# Nanobody substitutions against a molybdopterin-dependent oxidoreductase

Target, a molybdopterin-dependent oxidoreductase from a Chloroflexota bacterium: MKVQPERVLQTLPVFTTSAEVTEWTSLRVTGLVADSLLLDLDRLAKLPQDTLVEDFHCTHGWVVPELQWEGVHLKSILEMAGPLSNATYVSVTAGDYRMGFSLYDVYTTKILVALKLNGETLTPDHGYPCRLIASGKLCHYSVKWIETIEITDRPPEHTGTAIAASRAGQA

Starting nanobody binder, numbered sequentially along its chain: QVQLQESGGGLVQAGGSLRLSCKASGILFRRYTTTWYRQAPGKERELVALIIPGGVTGTVDSVKGRFTISRDNVQNTVYLEMNNLKPEDTAVYYCNAEISYLNLNYWGQGTQVTVSS

Here is the predicted structure of the unmutated complex.
Amino acid sequence: MKVQPERVLQTLPVFTTSAEVTEWTSLRVTGLVADSLLLDLDRLAKLPQDTLVEDFHCTHGWVVPELQWEGVHLKSILEMAGPLSNATYVSVTAGDYRMGFSLYDVYTTKILVALKLNGETLTPDHGYPCRLIASGKLCHYSVKWIETIEITDRPPEHTGTAIAASRAGQA
Amino acid sequence: QVQLQESGGGLVQAGGSLRLSCKASGILFRRYTTTWYRQAPGKERELVALIIPGGVTGTVDSVKGRFTISRDNVQNTVYLEMNNLKPEDTAVYYCNAEISYLNLNYWGQGTQVTVSS
């Protein structure tokens, strides 16, 4: 398969069918941790904020240049929860959509639970109240309206990959 | 007052071994993510290995299998065992201790490692 040049888009498109996120109240952190957490927006906003400026690449062959994301480093959330000695992976979930990372990747790369895009609070279309942004990863890693972060001792199934590929036929 | 003190650097022939130590006062390493970084002349500082409070460790691919990070909670010391050293491992090695969500971040002064061919 030949590599095609990425199509440059001016703004981040909205491809998600309405997942009606009607009752998000907090981000749940659970699994192989000393302390499970419930982090509402107020608590997330009071944690140290970090910034990631990066081109947003999609598996559908487009890119949106230089998006600025602001939020909480996933590492910070893990530090609060206290991963146990057998913890090796992190699962990030919204409904049926799940993506994961090794614990090493969370501590060594910039992965944000983003609260803002380009200086403004996320809109519902772009993942309000919070969205995962992982440096160097394609769009299917960007889990919108995150419900659960689970710390585990085995790699999670990436159901998000299949779901994002299905949505590619709808763009 | 928090201080991190690295030791164990020096001159070694290629293929040799060194063990770096980082001893802390004012903090307990078991509560921190501790990372060894290195910086060669003219290059950016790069992560080498880390150990998190729960004891999980990791290393950058270029040193995987050759370098091992460990922590002694009784001595409050973090080590970097370096084996099969290569000239490209020549750098100043720095110890870092961090709890990101508390904005706590401490650095040692560094220790020189020089690997001759």

All structures and binding effects here come from computed models of the complex, not from measurements.

## 1. G58F

Q: What does G58F in CDR2 do to the starting design?

A: It is predicted to strengthen binding. Glycine only grazes target Y104, whereas phenylalanine lies against target L103 and Y104, probably burying more nonpolar surface on this helix. Binder V56 meanwhile trades target L103 for S85. The variant becomes the incumbent, the best design so far.

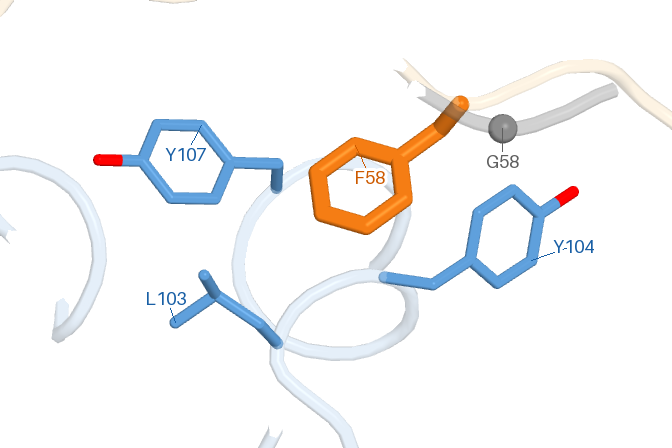
G58F near target L103, Y104 and Y107, with the old side chain gray, the new one orange and target residues blue. The close-ups each come from a single predicted structure, whose polar contacts are dashed; the text follows the consensus of the predictions, so the two can differ.

## 2. G54S

Q: How does G54S, also in CDR2, fare?

A: This substitution is predicted to be advantageous and is carried forward. Glycine brushes target loop residues P83 and S85, and serine adds only a faint touch on L84. Elsewhere, binder S100 gains a hydrogen bond to target S76, while binder I52 loses target P83. These small shifts do not clearly explain the gain.

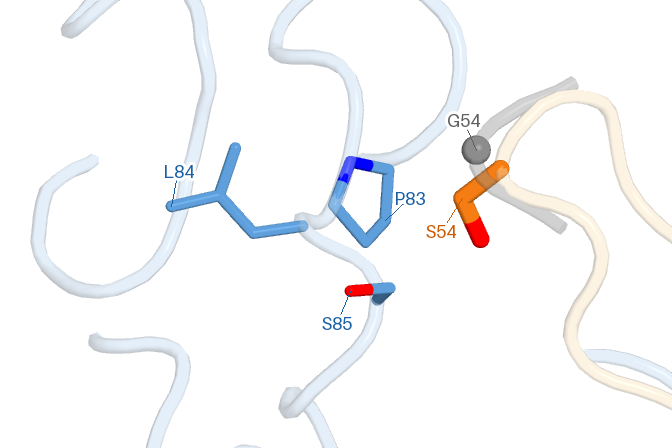
G54S beside target P83, L84 and S85.

## 3. I52F+F58D

Q: What follows from I52F+F58D in CDR2?

A: The pair is predicted to be severely damaging, so the incumbent stays. Binder F52 extends beyond isoleucine's partner, target Y107, to L78, P83 and L103. Binder D58 hydrogen-bonds to the target Y104 backbone but gives up the ring's packing with L103, Y104 and Y107. Binder Y101 also loses its backbone hydrogen bond to target E79. A charge on a nonpolar patch is a plausible cost, though neither substitution is isolated.

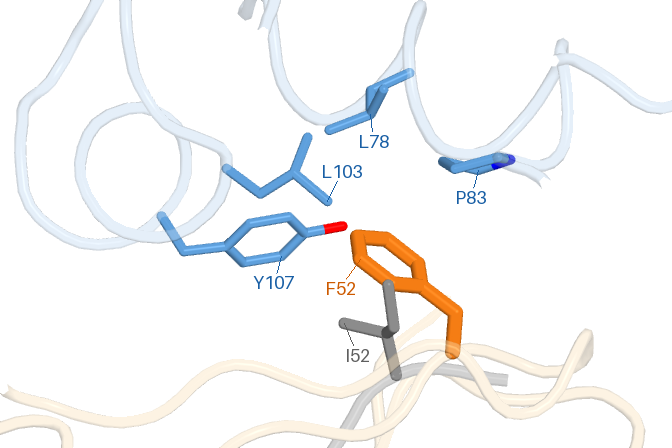
I52F among target L78, P83, L103 and Y107.

## 4. S54D+S100G

Q: What happens with S54D+S100G, spanning CDR2 and CDR3?

A: Together they are predicted to weaken binding and are dropped. Binder D54 turns a light loop contact into packing and a hydrogen bond with the backbone of target S85. Binder G100 retains the backbone bond to target E79 but lacks serine's side-chain bonds to S76 and E79. Either a partly buried charge or a more flexible CDR3 could be responsible.

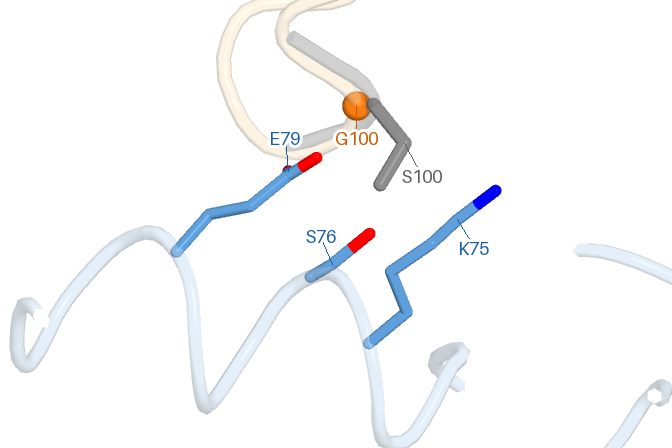
S100G near target K75, S76 and E79.

## 5. F58N

Q: How does F58N compare with the incumbent?

A: It is predicted to weaken binding greatly, and F58 stays. Asparagine still meets target Y104 but no longer covers L103 or Y107. As the only substitution, it suggests that a small polar group cannot replace a hydrophobic ring on this patch.

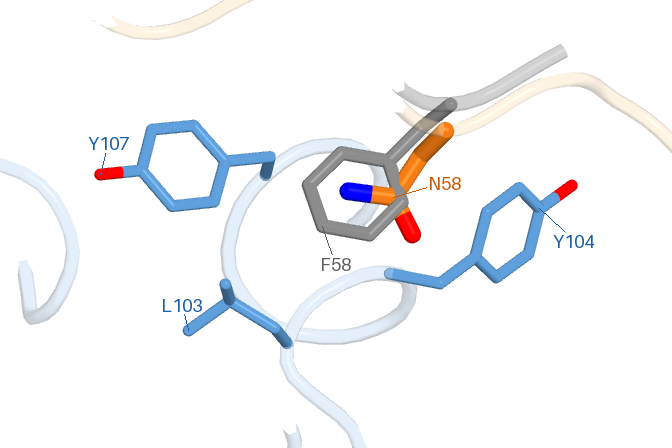
F58N facing target L103, Y104 and Y107.

## 6. V56F+F58G

Q: What is the effect of V56F+F58G in CDR2?

A: The combination is predicted to be advantageous, giving a new incumbent with S54, F56 and G58. Where valine met target S85, binder F56 rests against T88, L103 and Y104. Binder G58 only skims Y104, and binder S100 loses its side-chain hydrogen bond to target E79. The ring at 56 appears to take over from the ring at 58, although the substitutions are not tested separately here.

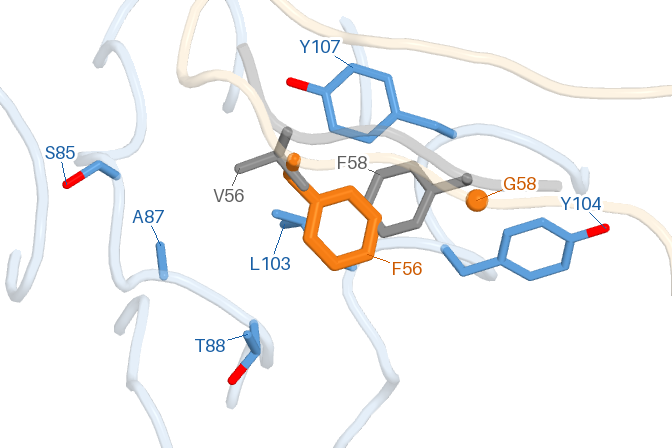
V56F+F58G with target S85, A87, T88, L103, Y104 and Y107.

## 7. G58S

Q: What does G58S do alongside F56?

A: It is predicted to be damaging, so glycine is retained. Serine makes fuller contact with target Y104, but binder F56 loses its own contact with that residue. The small polar side chain may be displacing a more useful aromatic interaction.

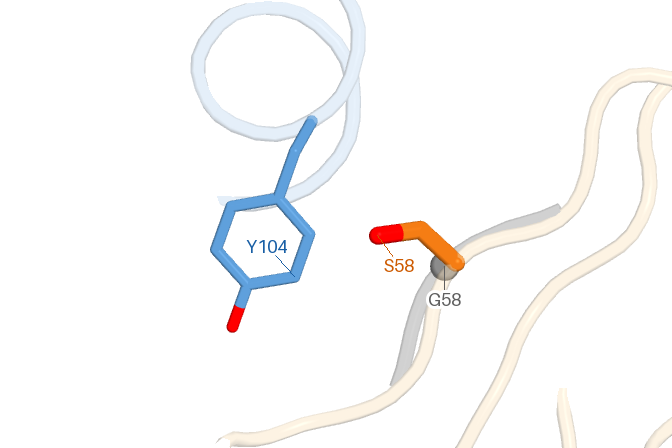
G58S next to target Y104.

## 8. E98K+N103W

Q: How does CDR3 respond to E98K+N103W?

A: This variant is predicted to weaken binding and is set aside. Binder E98 forms a salt bridge with target K75, whereas K98 puts like charges close together. Binder W103 adds target L47 to asparagine's contact with P48, and binder S100 regains its side-chain bond to target E79. Repulsion is the likeliest cost, but the tryptophan's share is unknown.

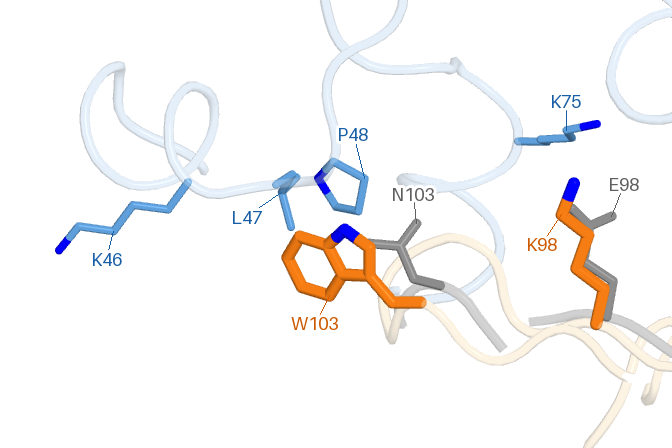
E98K+N103W near target K46, L47, P48 and K75.

## 9. I52W+I99A

Q: What comes of I52W+I99A, in CDR2 and CDR3?

A: The pair is predicted to be damaging, leaving the incumbent in place. Binder W52 keeps target Y107 and adds L78, P83, L103 and V106. Binder T33 gains target Y107, and binder L47 and L50 gain Y104. Binder position 99 hardly reaches target E79 with either side chain. The added contacts do not explain the decline; tryptophan may crowd the site, or alanine may support CDR3 less well.

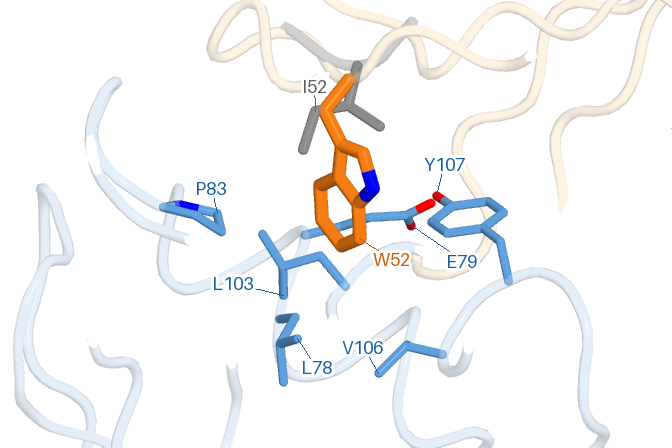
I52W among target L78, E79, P83, L103, V106 and Y107.

## 10. F56Y

Q: What does F56Y change?

A: It is predicted to be tolerated without a clear gain, so F56 stays. Tyrosine preserves the packing with target T88, L103 and Y104 and adds a hydrogen bond to the Y104 backbone. The shared ring seems to matter most, perhaps because the new bond only repays the cost of removing water from the hydroxyl.

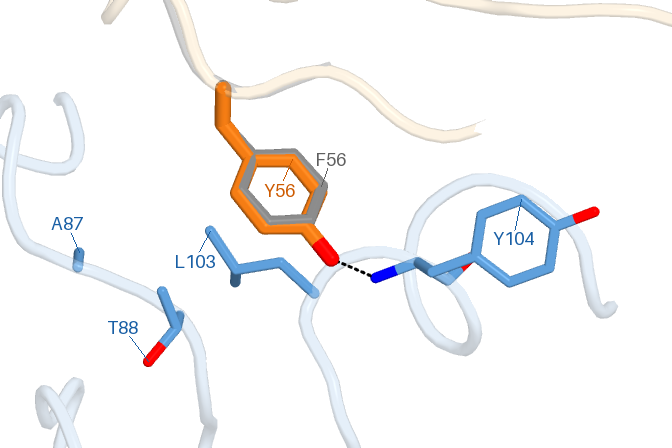
F56Y beside target A87, T88, L103 and Y104.

## 11. S100E

Q: How does S100E in CDR3 fare?

A: Predicted binding is essentially unchanged, and serine is kept. Glutamate exchanges the hydrogen bond to target S76 for packing against H73 and K75, while binder N103 loses target P48. The backbone bond to target E79 persists, which may explain why such different side chains both fit.

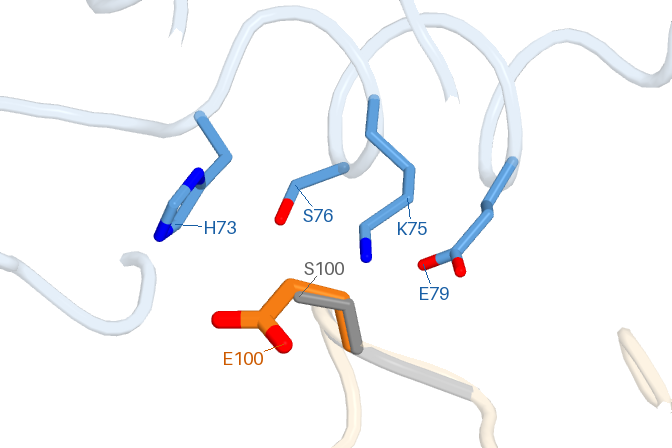
S100E near target H73, K75, S76 and E79.

## 12. Y101F

Q: What is the result of Y101F in CDR3?

A: The substitution is predicted to be neutral and is not adopted. Both rings sit against target S76, E79 and M80, and both residues bond to E79 through their backbone. The tyrosine hydroxyl therefore appears dispensable.

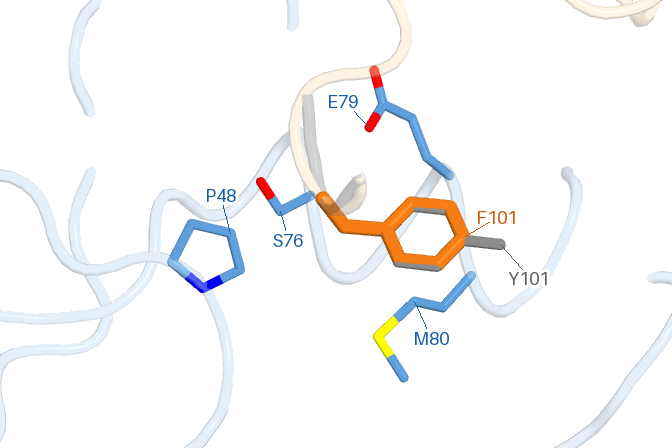
Y101F with target P48, S76, E79 and M80.

## 13. S54Q+F56I

Q: What do S54Q+F56I do to CDR2's grip?

A: They are predicted to weaken binding, so the incumbent stands. Binder Q54 replaces serine's light loop contacts with packing against target G82 and P83. Binder I56 keeps target L103 and picks up S85 but loses T88 and Y104. A branched side chain may cover this patch less well than a ring, though glutamine could also contribute.

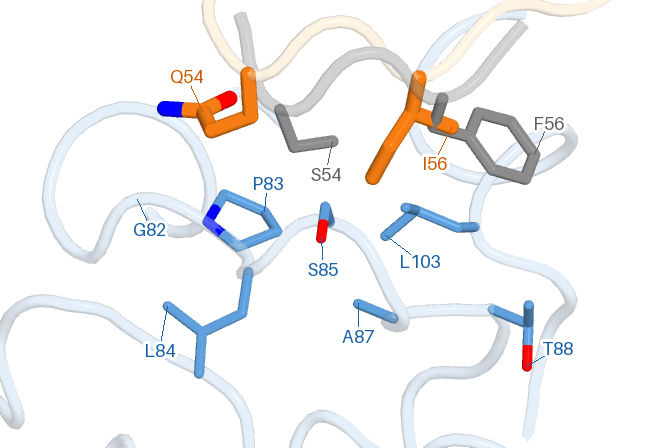
S54Q+F56I near target G82, P83, L84, S85, A87, T88 and L103.

## 14. S54G+G58K

Q: How does S54G+G58K compare?

A: It is predicted to be strongly damaging and is discarded. Binder G54 brushes target P83, L84 and S85 much as serine does, while K58 presses against target Y104, which glycine only grazes. Binder I52 regains target P83, and binder L50 loses Y107. Undoing the earlier serine gain and placing a charge beside the nonpolar patch may both cost something.

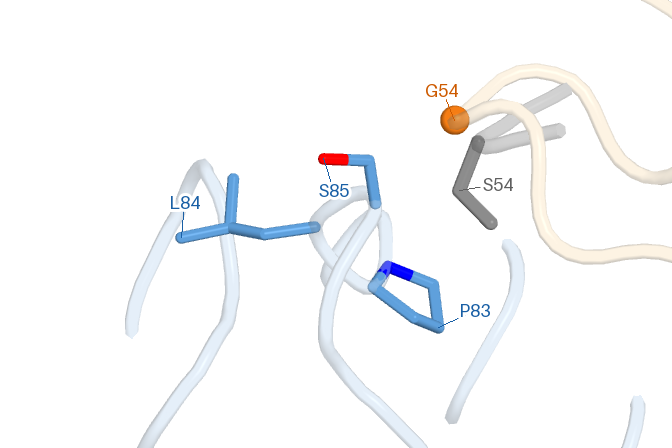
S54G beside target P83, L84 and S85.

## 15. I52M

Q: What happens with I52M alone?

A: Methionine is predicted to be tolerated, but the incumbent keeps isoleucine. Binder M52 adds target L78 and L103 to the Y107 contact. Binder T33 now touches and hydrogen-bonds to Y107, and binder framework residue L47 meets target Y104. A flexible hydrophobic chain seems to fit, yet the extra contacts bring no clear benefit.

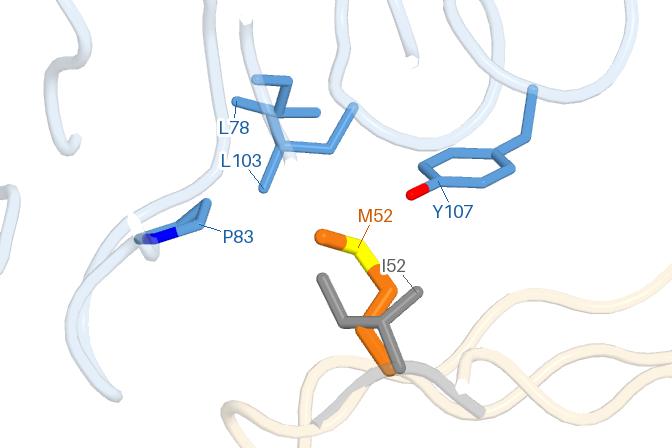
I52M among target L78, P83, L103 and Y107.

## 16. L50I+I52E

Q: What is the outcome of L50I+I52E in CDR2?

A: The pair is predicted to weaken binding sharply and is not kept. In the incumbent, binder L50 and I52 both lean on target Y107. The variant cannot be placed reliably on the target, so its contacts are unknown. Glutamate in a hydrophobic site is a reasonable suspect, but the altered branching at 50 may matter too.

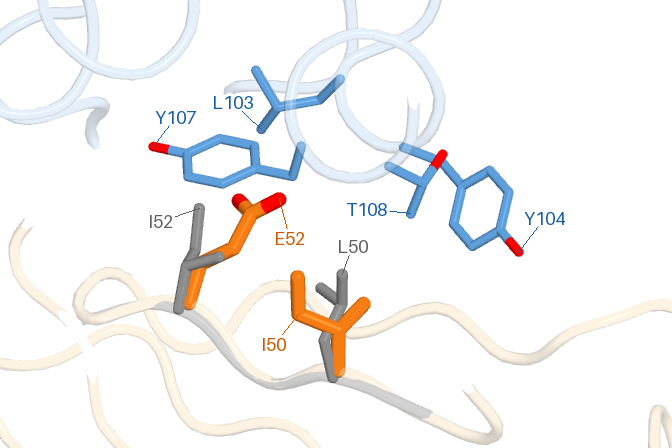
L50I+I52E laid onto the earlier design's pose, with target L103, Y104, Y107 and T108.

## 17. I52M+T59S

Q: What does I52M+T59S do in CDR2?

A: This combination is predicted to be tolerated, with no change of incumbent. Binder M52 again reaches target L78, L103 and Y107, with the same gains at binder T33 and L47. Binder S59 makes a backbone hydrogen bond to target Y104, which threonine only skims. Since I52M alone is also neutral, T59S appears to add little.

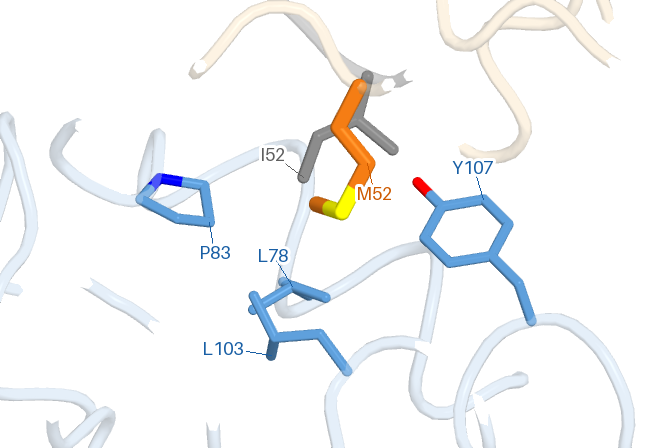
I52M with target L78, P83, L103 and Y107.

## 18. I99V+Y101K

Q: How does I99V+Y101K in CDR3 fare?

A: Predicted binding stays about level, and neither substitution is carried forward. Binder V99, like isoleucine, scarcely meets target E79. Binder K101 keeps tyrosine's packing with target S76, E79 and M80 and its backbone bond to E79, adding another to S76. Binder S100 also settles against S76. Lysine's long hydrocarbon stem may stand in for the ring.

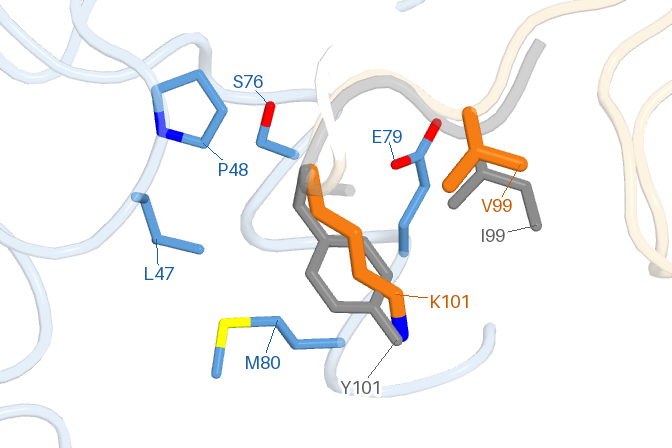
I99V+Y101K near target L47, P48, S76, E79 and M80.

## The final design and what the target wants

The best design overall is variant 6, which differs from the start by G54S+V56F. It is predicted to bind far more strongly than the start, with a confidently modelled interface.

Final sequence: QVQLQESGGGLVQAGGSLRLSCKASGILFRRYTTTWYRQAPGKERELVALIIPSGFTGTVDSVKGRFTISRDNVQNTVYLEMNNLKPEDTAVYYCNAEISYLNLNYWGQGTQVTVSS

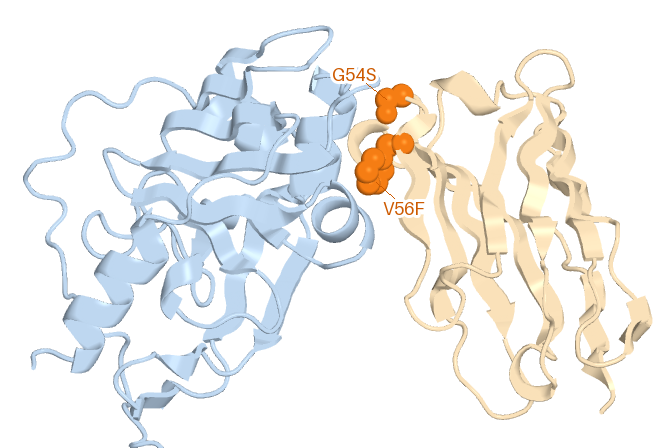
The final complex, with the target pale blue, the binder pale orange and side chains that differ from the start as orange spheres.

The predictions favor an aromatic ring over target L103 and Y104. Binder position 58 can supply it, but the preferred arrangement is phenylalanine or tyrosine at 56, also reaching target T88, with glycine at 58. Beside it, hydrophobic binder L50 and I52 cover target Y107, and framework L47 meets T108. Methionine also serves at 52, and serine is favored over glycine at 54.

On the target's other contacted helix, the models favor keeping acidic binder E98 opposite K75, and the backbone bonds from binder 100 and 101 to E79. Side chains there are more flexible choices: serine or glutamate at 100, and tyrosine, phenylalanine or lysine (tested with I99V) at 101. Binder N103 rests against target P48.

The predictions argue against polar side chains at binder 58. With less certainty, because they occur only in paired substitutions, they also disfavor charges at 58, bulky rings or glutamate at 52, aspartate or glutamine at 54, isoleucine at 56 and lysine at 98. Extra contacts alone are no assurance of stronger predicted binding.